# Mutating a minibinder against an alphaproteobacterial methyltransferase domain

The starting design is a helical minibinder of 75 residues that has no reliably predicted position on its target, a methyltransferase domain-containing protein from Alphaproteobacteria. All structures and binding effects described here come from computation rather than experiment.

Target sequence, possibly a single domain of the protein: MPSHTITSHCPPCPAPGATALDLACGGGRHSFWLADHGWKVTAIDRDLSKTDRARNPAINWVEDDLECGVWPFKDKAFDLIVVVNYLHRPLFDDLCQAVKPGGTILYETFMTGNEKFGRPRSPDFLLQADELARVFSDWDINTFQQGEVSNGKIPVAVKQFISARNPKIST

Starting binder sequence: QQYGPDDEFDRKEAEALVDGLRGDALIAYLDELLKNPAFREYYEKHPREFDRLFIQYVREHGDEEGFWEEYLRQQ

Backbone model:
């Protein structure tokens, strides 16, 4: 199941062939959802061995370790980037440059305060309060949320979410 | 193969086994490893290494409602 936060805040596909990147896609739950909703999807993860890629071979599946290599999308930009449950701060500049002018990033992951629920609890994997709002402070912020996330009954995690549009104008 | 409560702890082997496990097998195997006091001490003192494995697991399976019931049961 894709994240409800992602699916409820995802912009409609603006045109046939509009491109989306699912960064650190894991099992591909967002990649499949995006493809079903009209996006031309690129999905990247360090380990796709358990991902059912045959379910949609039109998705551009890329197996690459984003933390140990060169950014694999040099001179390429996307209409939409989705990042869920992944934080590697050295990539922030690459992510900002990889969103087309007028394009959108959806970013949802764990933040400070999650330690009381278990993992992750390391600062390397926890956003600070307001961190994504600071990273995208020069962008048009559509939605920003942070705090406890519930399983429908009790709080289970602490997460931060941003939807931000790149205001840059093509020249 | 697998570590039990009385097995002599080998940090390098435990890291390799946890690093190689995926999905439901990781949850079940981690529960067995945590019965070993030396492994539990290592696990609690190295949050970054095990946080990376947890995050990899939630990316593979998602962290929707059904996931949290299973995860909380394992804690």
């Amino acid at each position: 199941m894709p994240s409800h936060t992602i699916t409820s805040h995802c912009p409609p596909c603006p045109a046939p062939g509009a491109t989306a990147l699912d960064l650190a896609c894991g099992g591909g739950r967002h990649s499949f959802w995006l493809a079903d909703h009209g996006w031309k999807v690129t999905a990247i993860d360090r380990d796709l061995s358990k991902t059912d890629r045959a379910r949609n071979p039109a998705i551009n599946w890329v197996e690459d370790d984003l933390e140990c290599g060169v950014w694999p999308f040099k001179d390429k930009a996307f209409d939409l980037i989705v990042v869920v449950n992944y934080l590697h701060r050295p990539l922030f500049d690459d992510l900002c440059q990889a969103v087309k002018p007028g394009g959108t990033i959806l970013y949802e992951t764990f933040m400070t305060g999650n330690e009381k629920f278990g993992r992750p609890r390391s600062p390397d994997f926890l956003l600070q309060a307001d961190e994504l709002a600071r990273v995208f402070s020069d962008w048009d912020i559509n939605t920003f949320q942070q705090g406890e996330v519930s399983n429908g009954k009790i709080p289970v995690a602490v997460k931060q979410f941003i939807s931000a549009r790149n205001p840059k104008i093509s020249t | 193969q697998q570590y039990g409560p009385d097995d002599e702890f080998d940090r390098k082997e435990a890291e390799a086994l946890v690093d190689g496990l995926r999905g439901d097998a990781l949850i079940a195997y981690l529960d067995e490893l945590l019965k070993n006091p030396a492994f539990r001490e290592y696990y609690e003192k190295h949050p970054r290494e095990f946080d990376r494995l947890f995050i990899q697991y939630v990316r593979e399976h998602g962290d929707e409602e059904g996931f949290w019931e299973e995860y909380l049961r394992q804690q």

Each mutant is built from and compared with the template, meaning the best design up to that point.

## D51P, R59I and Y71L

Combining D51P and R59I in helix 3 with Y71L in helix 4 gives a predicted loss of binding. Neither design can be placed with confidence, so contacts cannot explain the result. Proline tends to disrupt helices, but its effect cannot be separated from those of the other mutations. The starting design remains the template.

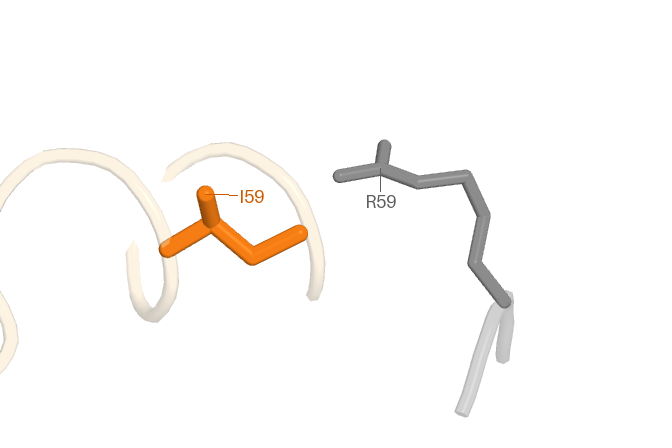
R59I, with the old binder laid onto the new pose, the old side chain gray and the new one orange; target residues, blue in close-ups, are too distant to be drawn here. Only one of the repeated predictions is pictured each time, with dashes for its possible hydrogen bonds; the text counts only contacts that most of the models share.

## W68Y

W68Y, in helix 4, is predicted to boost binding. The binder now takes up a defined pose, with Y68 resting against target V156 and A157. Tyrosine keeps an aromatic ring while being smaller than tryptophan, and may fit this nonpolar patch more easily, although there is no dependable earlier pose for comparison. This mutant becomes the template.

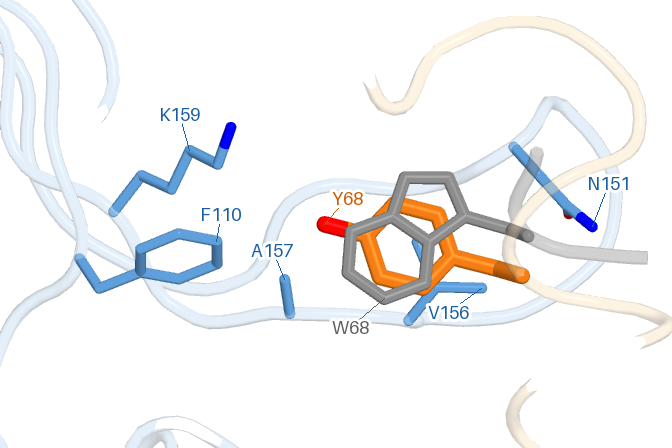
W68Y with target F110, N151, V156, A157 and K159.

## E44Q

With E44Q in helix 3, the modelled interaction gets much weaker. Binder E44 forms a salt bridge with target R121 in the template, whereas the mutant's placement is uncertain. Glutamine has nearly the shape of glutamate but no charge, which suggests that this template depends on the attraction to R121. E44 stays.

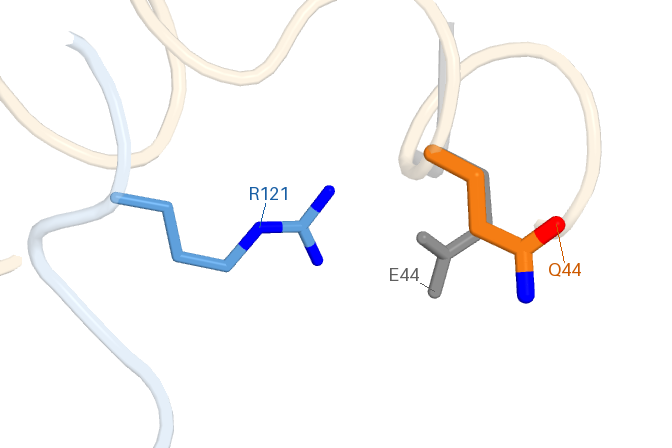
E44Q with target R121.

## V58A

The helix 3 mutation V58A is predicted to be neutral. Valine lies against target N85, while alanine only grazes N85 and R29. Binder F54 also loses its contact with target P120, and binder Y68 those with target V156 and A157. The bulk of valine appears dispensable, but the template is unchanged.

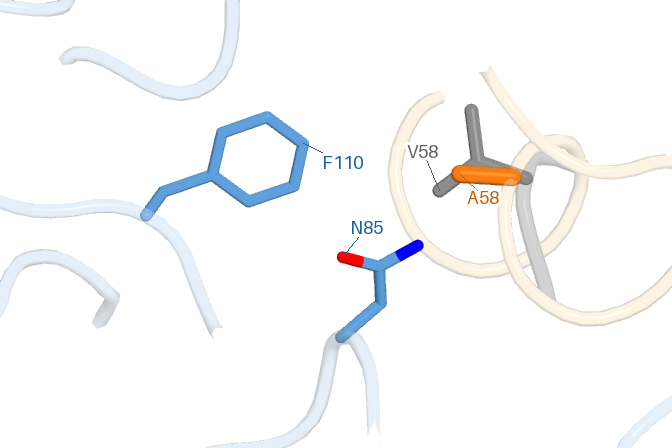
V58A with target N85 and F110.

## G62Q, E64F and E65W

A large predicted loss follows when G62Q, in a loop, is combined with E64F and E65W in helix 4. In the template, binder G62 brushes target R29, binder E64 forms a salt bridge with R29 and touches target S3, and binder E65 lies against target M1. The mutant has no dependable pose. Trading acids for bulky aromatics removes the charge that pairs with R29, and replacing glycine may strain the loop, but neither cause is isolated. The template is kept.

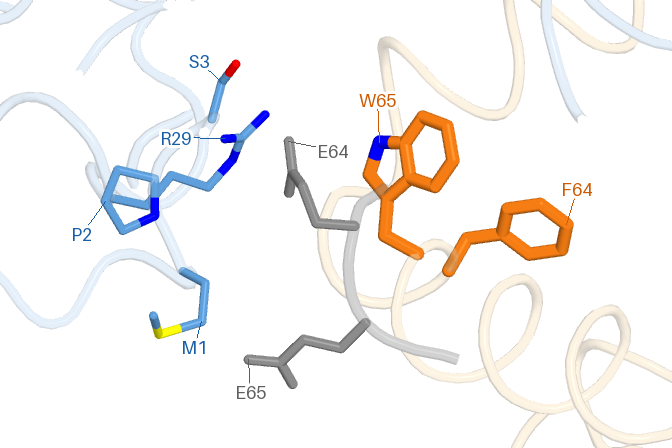
E65W and E64F, with the mutant laid onto the earlier pose, beside target M1, P2, S3 and R29.

## R48N, D51A and I55L

Together, R48N, D51A and I55L in helix 3 are predicted to be strongly deleterious. In the template, binder R48 makes a salt bridge with target D124, contacts F125 and hydrogen-bonds through its backbone to S122. Binder D51 pairs with target R119, sits against P120 and F125, and hydrogen-bonds to the backbone of R121 and S122 as well as the S122 side chain. Binder I55 leans on target P120.

The mutant cannot be reliably positioned and is dropped. D51A is a plausible cause, since alanine can replace none of the carboxylate's polar bonds, but it is not tested alone.

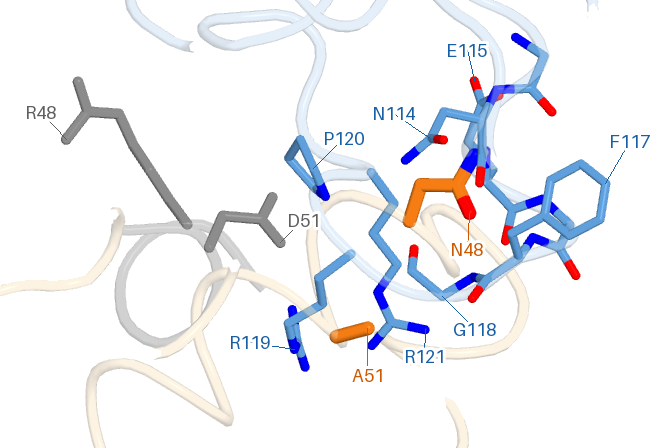
D51A and R48N, with the mutant laid onto the earlier pose, beside target residues G113 through R121.

## R22Y

R22Y, in the loop after helix 1, is predicted to diminish binding sharply. Binder R22 forms a salt bridge with target D47 and lies against the like-charged K50. With tyrosine, the pose becomes uncertain. The pairing with D47 seems to matter more in this template than any repulsion from K50, and R22 is retained.

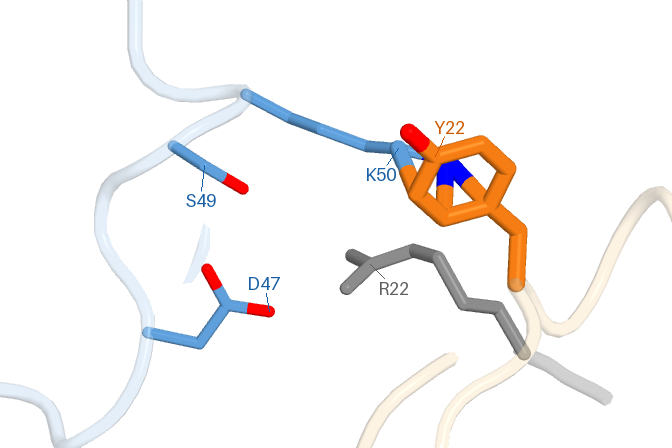
R22Y with target D47, S49 and K50.

## P47E, V58A and E60R

The modelled interaction gets stronger with P47E, V58A and E60R, all in helix 3. Binder position 47 keeps its backbone hydrogen bond to target R119, and A58 again only skims target R29 and N85. At binder position 60, a glutamate close to the negative target D47 gives way to an arginine that forms a salt bridge with it, while also lying against the positive K50.

Elsewhere, binder R52 gains contact with target F125, binder R22 moves away from the charges of target D47 and K50, and binder R48 loses its backbone bond to target S122. Turning repulsion into attraction at D47 is a reasonable explanation, and V58A alone is predicted to be neutral, but the contributions of E60R and P47E remain unresolved. All three enter the template.

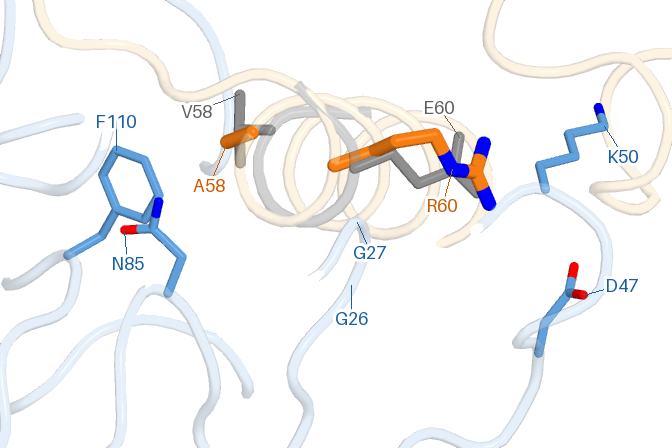
E60R and V58A with target G26, G27, D47, K50, N85 and F110.

## R48E

R48E leaves predicted binding about the same. The binder's salt bridge to target D124 turns into a close approach of like charges, while contact with target F125 persists. Binder E47 gains a salt bridge with target R121, which may offset the cost. The template keeps R48.

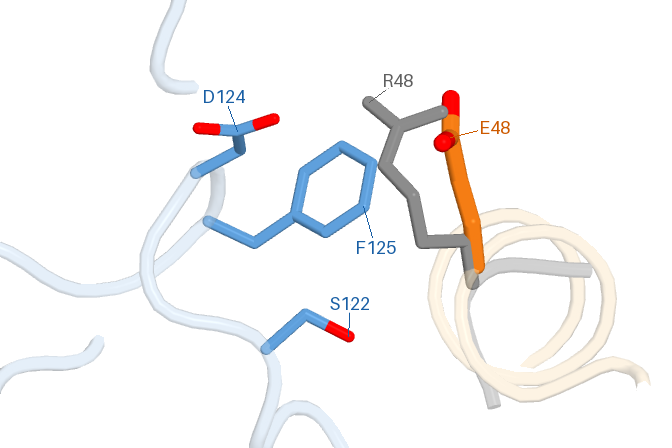
R48E with target S122, D124 and F125.

## R48N

On its own, R48N brings no appreciable predicted gain or loss. Asparagine replaces the salt bridge with hydrogen bonds to target S122 and D124, and still touches F125. Binder E47 picks up salt bridges with target R119 and R121, and binder I55 reaches target N85.

Position 48 thus seems tolerant of different polar side chains. This points toward D51A or I55L in the earlier triple mutant, although the template has since changed. R48N is not carried forward.

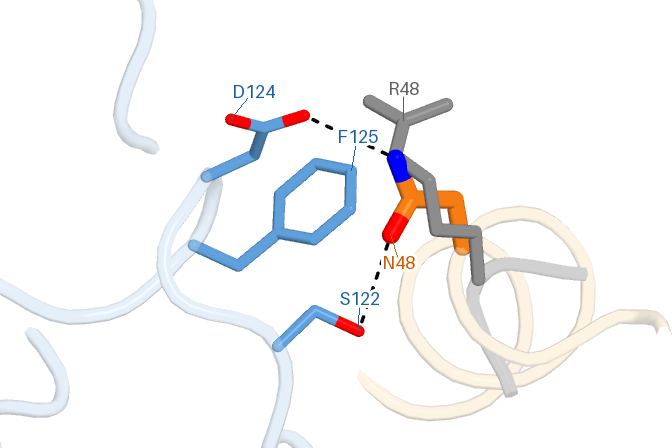
R48N with target S122, D124 and F125.

## F54A

F54A, in helix 3, is predicted to be deleterious. Both phenylalanine and alanine contact target R119, but alanine offers much less surface. Binder E64 loses its salt bridge with target R29, and binder D63 comes near the like-charged target E108. In the other direction, binder A58 gains a backbone hydrogen bond to target N85 and contact with F110, and binder R60 moves clear of the charge on target K50. The ring may help seat the helix, with consequences beyond its own contact. F54 stays.

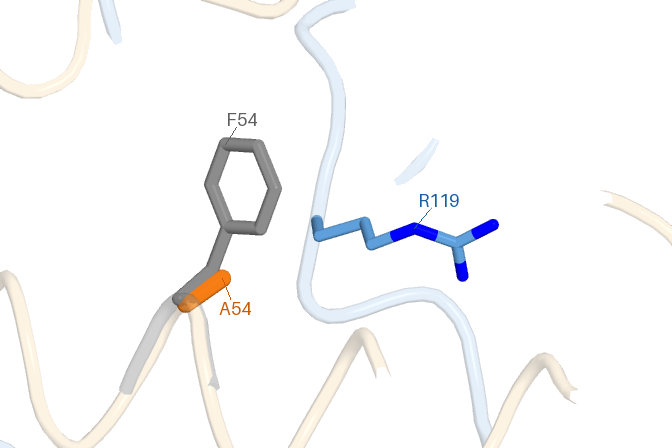
F54A with target R119.

## D19N

D19N, in helix 1, produces a large predicted gain. Neither residue makes a consistent contact with the target, so direct contacts do not explain it. The pose shifts, however: binder D10 and E13 form salt bridges with target R119, and binder L17 settles against target G118, while binder Y43 gives up its hydrogen bonds and packing with R119. Removing a negative charge may indirectly favor an orientation that brings helix 1 onto this target loop. The mutant becomes the template.

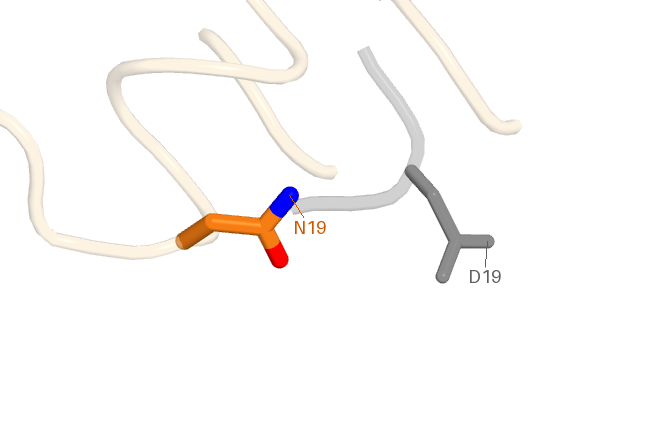
D19N, with the old binder laid onto the new pose and no target residue near enough to be drawn.

## E65L

With E65L in helix 4, the modelled interaction becomes far weaker. In the current pose, binder E65 hydrogen-bonds to target N151 and lies against N151 and V156, whereas leucine holds no stable contact. More distant contacts also go: binder D10 with target R119, binder L17 with target G118, and binder I27 with target E115. A new hydrogen bond from binder D51 to target S122 and a salt bridge from binder D63 to target K159 apparently do not compensate. Glutamate may steady the whole pose through its polar contact, and it is retained.

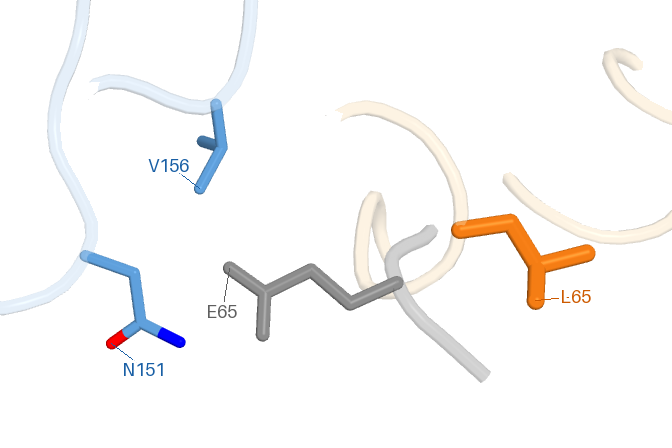
E65L with target N151 and V156.

## R48K, I55V and R60L

The helix 3 combination R48K, I55V and R60L is predicted to be neutral. Binder K48 preserves the salt bridge with target D124 but not arginine's packing. Binder V55 keeps the contacts with target P120 and F125 and adds F110, and L60 rests against target K50 as R60 does. Binder R59 gains a hydrogen bond to the backbone of target N85, while binder L26 and E65 lose contact with target F117 and V156, respectively.

R60 no longer pairs with target D47 in this template, which may be why leucine can stand in. The template is unchanged.

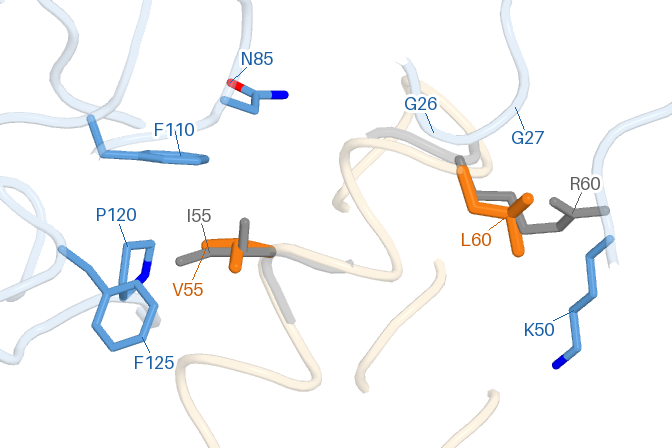
I55V and R60L with target residues including K50, N85, F110, P120 and F125.

## R48P, R60E and E64D

R48P and R60E in helix 3, together with E64D in helix 4, are predicted to diminish binding greatly. In the template, binder R48 engages target D124 and F125, binder R60 touches target K50, and binder E64 hydrogen-bonds to target N85 and forms a salt bridge with K159. No trustworthy pose emerges for the mutant. Proline could distort helix 3, E60 could restore repulsion from target D47, and the shorter D64 could fall short of its partners. These possibilities cannot be told apart, and none of the mutations is kept.

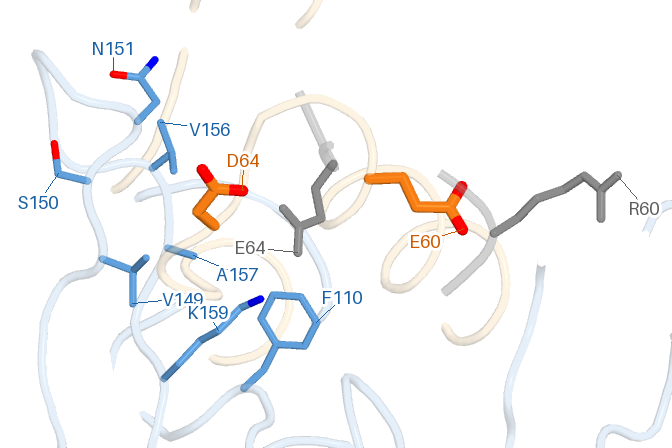
R60E and E64D, with the mutant laid onto the earlier pose, beside target residues including F110, N151, V156 and K159.

## The resulting design

The best design carries D19N, P47E, V58A, E60R and W68Y. It shows a large predicted gain over the start and has a confidently modelled interface.

Its sequence is: QQYGPDDEFDRKEAEALVNGLRGDALIAYLDELLKNPAFREYYEKHEREFDRLFIQYARRHGDEEGFYEEYLRQQ

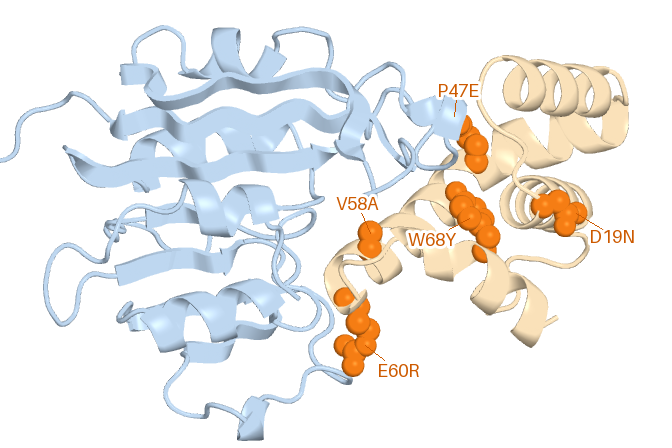
The whole complex, with the target pale blue, the binder pale orange and side chains that differ from the start as orange spheres.

## What the predictions favor

The predictions favor a binder that surrounds the target loop from G118 to F125 with acidic and nonpolar side chains. Binder D10, E13 and D51 pair with target R119, and D51 also bonds to the loop's backbone. Binder F50 and F54 lie against R119, while an aliphatic side chain at position 55 covers target P120 and F125. Nearby, binder residues from R22 to I27 meet target E115 to F117, and binder R59 pairs with target D45.

In helix 4, the favored residues are glutamate at 64 for target N85 and K159, glutamate at 65 for target N151, and tyrosine at 68, which ends up hydrogen-bonded to the backbone of target R119. Asparagine is preferred to aspartate at binder position 19 despite lacking a stable contact. There is latitude at position 48 for several polar residues, at 58 for alanine or valine, and apparently at 60 for arginine or leucine.

The predictions argue against cutting binder F54 back to alanine or making E65 hydrophobic and, on the evidence of an earlier pose, against E44Q and R22Y. Replacing D51, adding proline at 48 or 51, and placing an acid at 60 also look unfavorable, although that evidence comes only from combined mutations.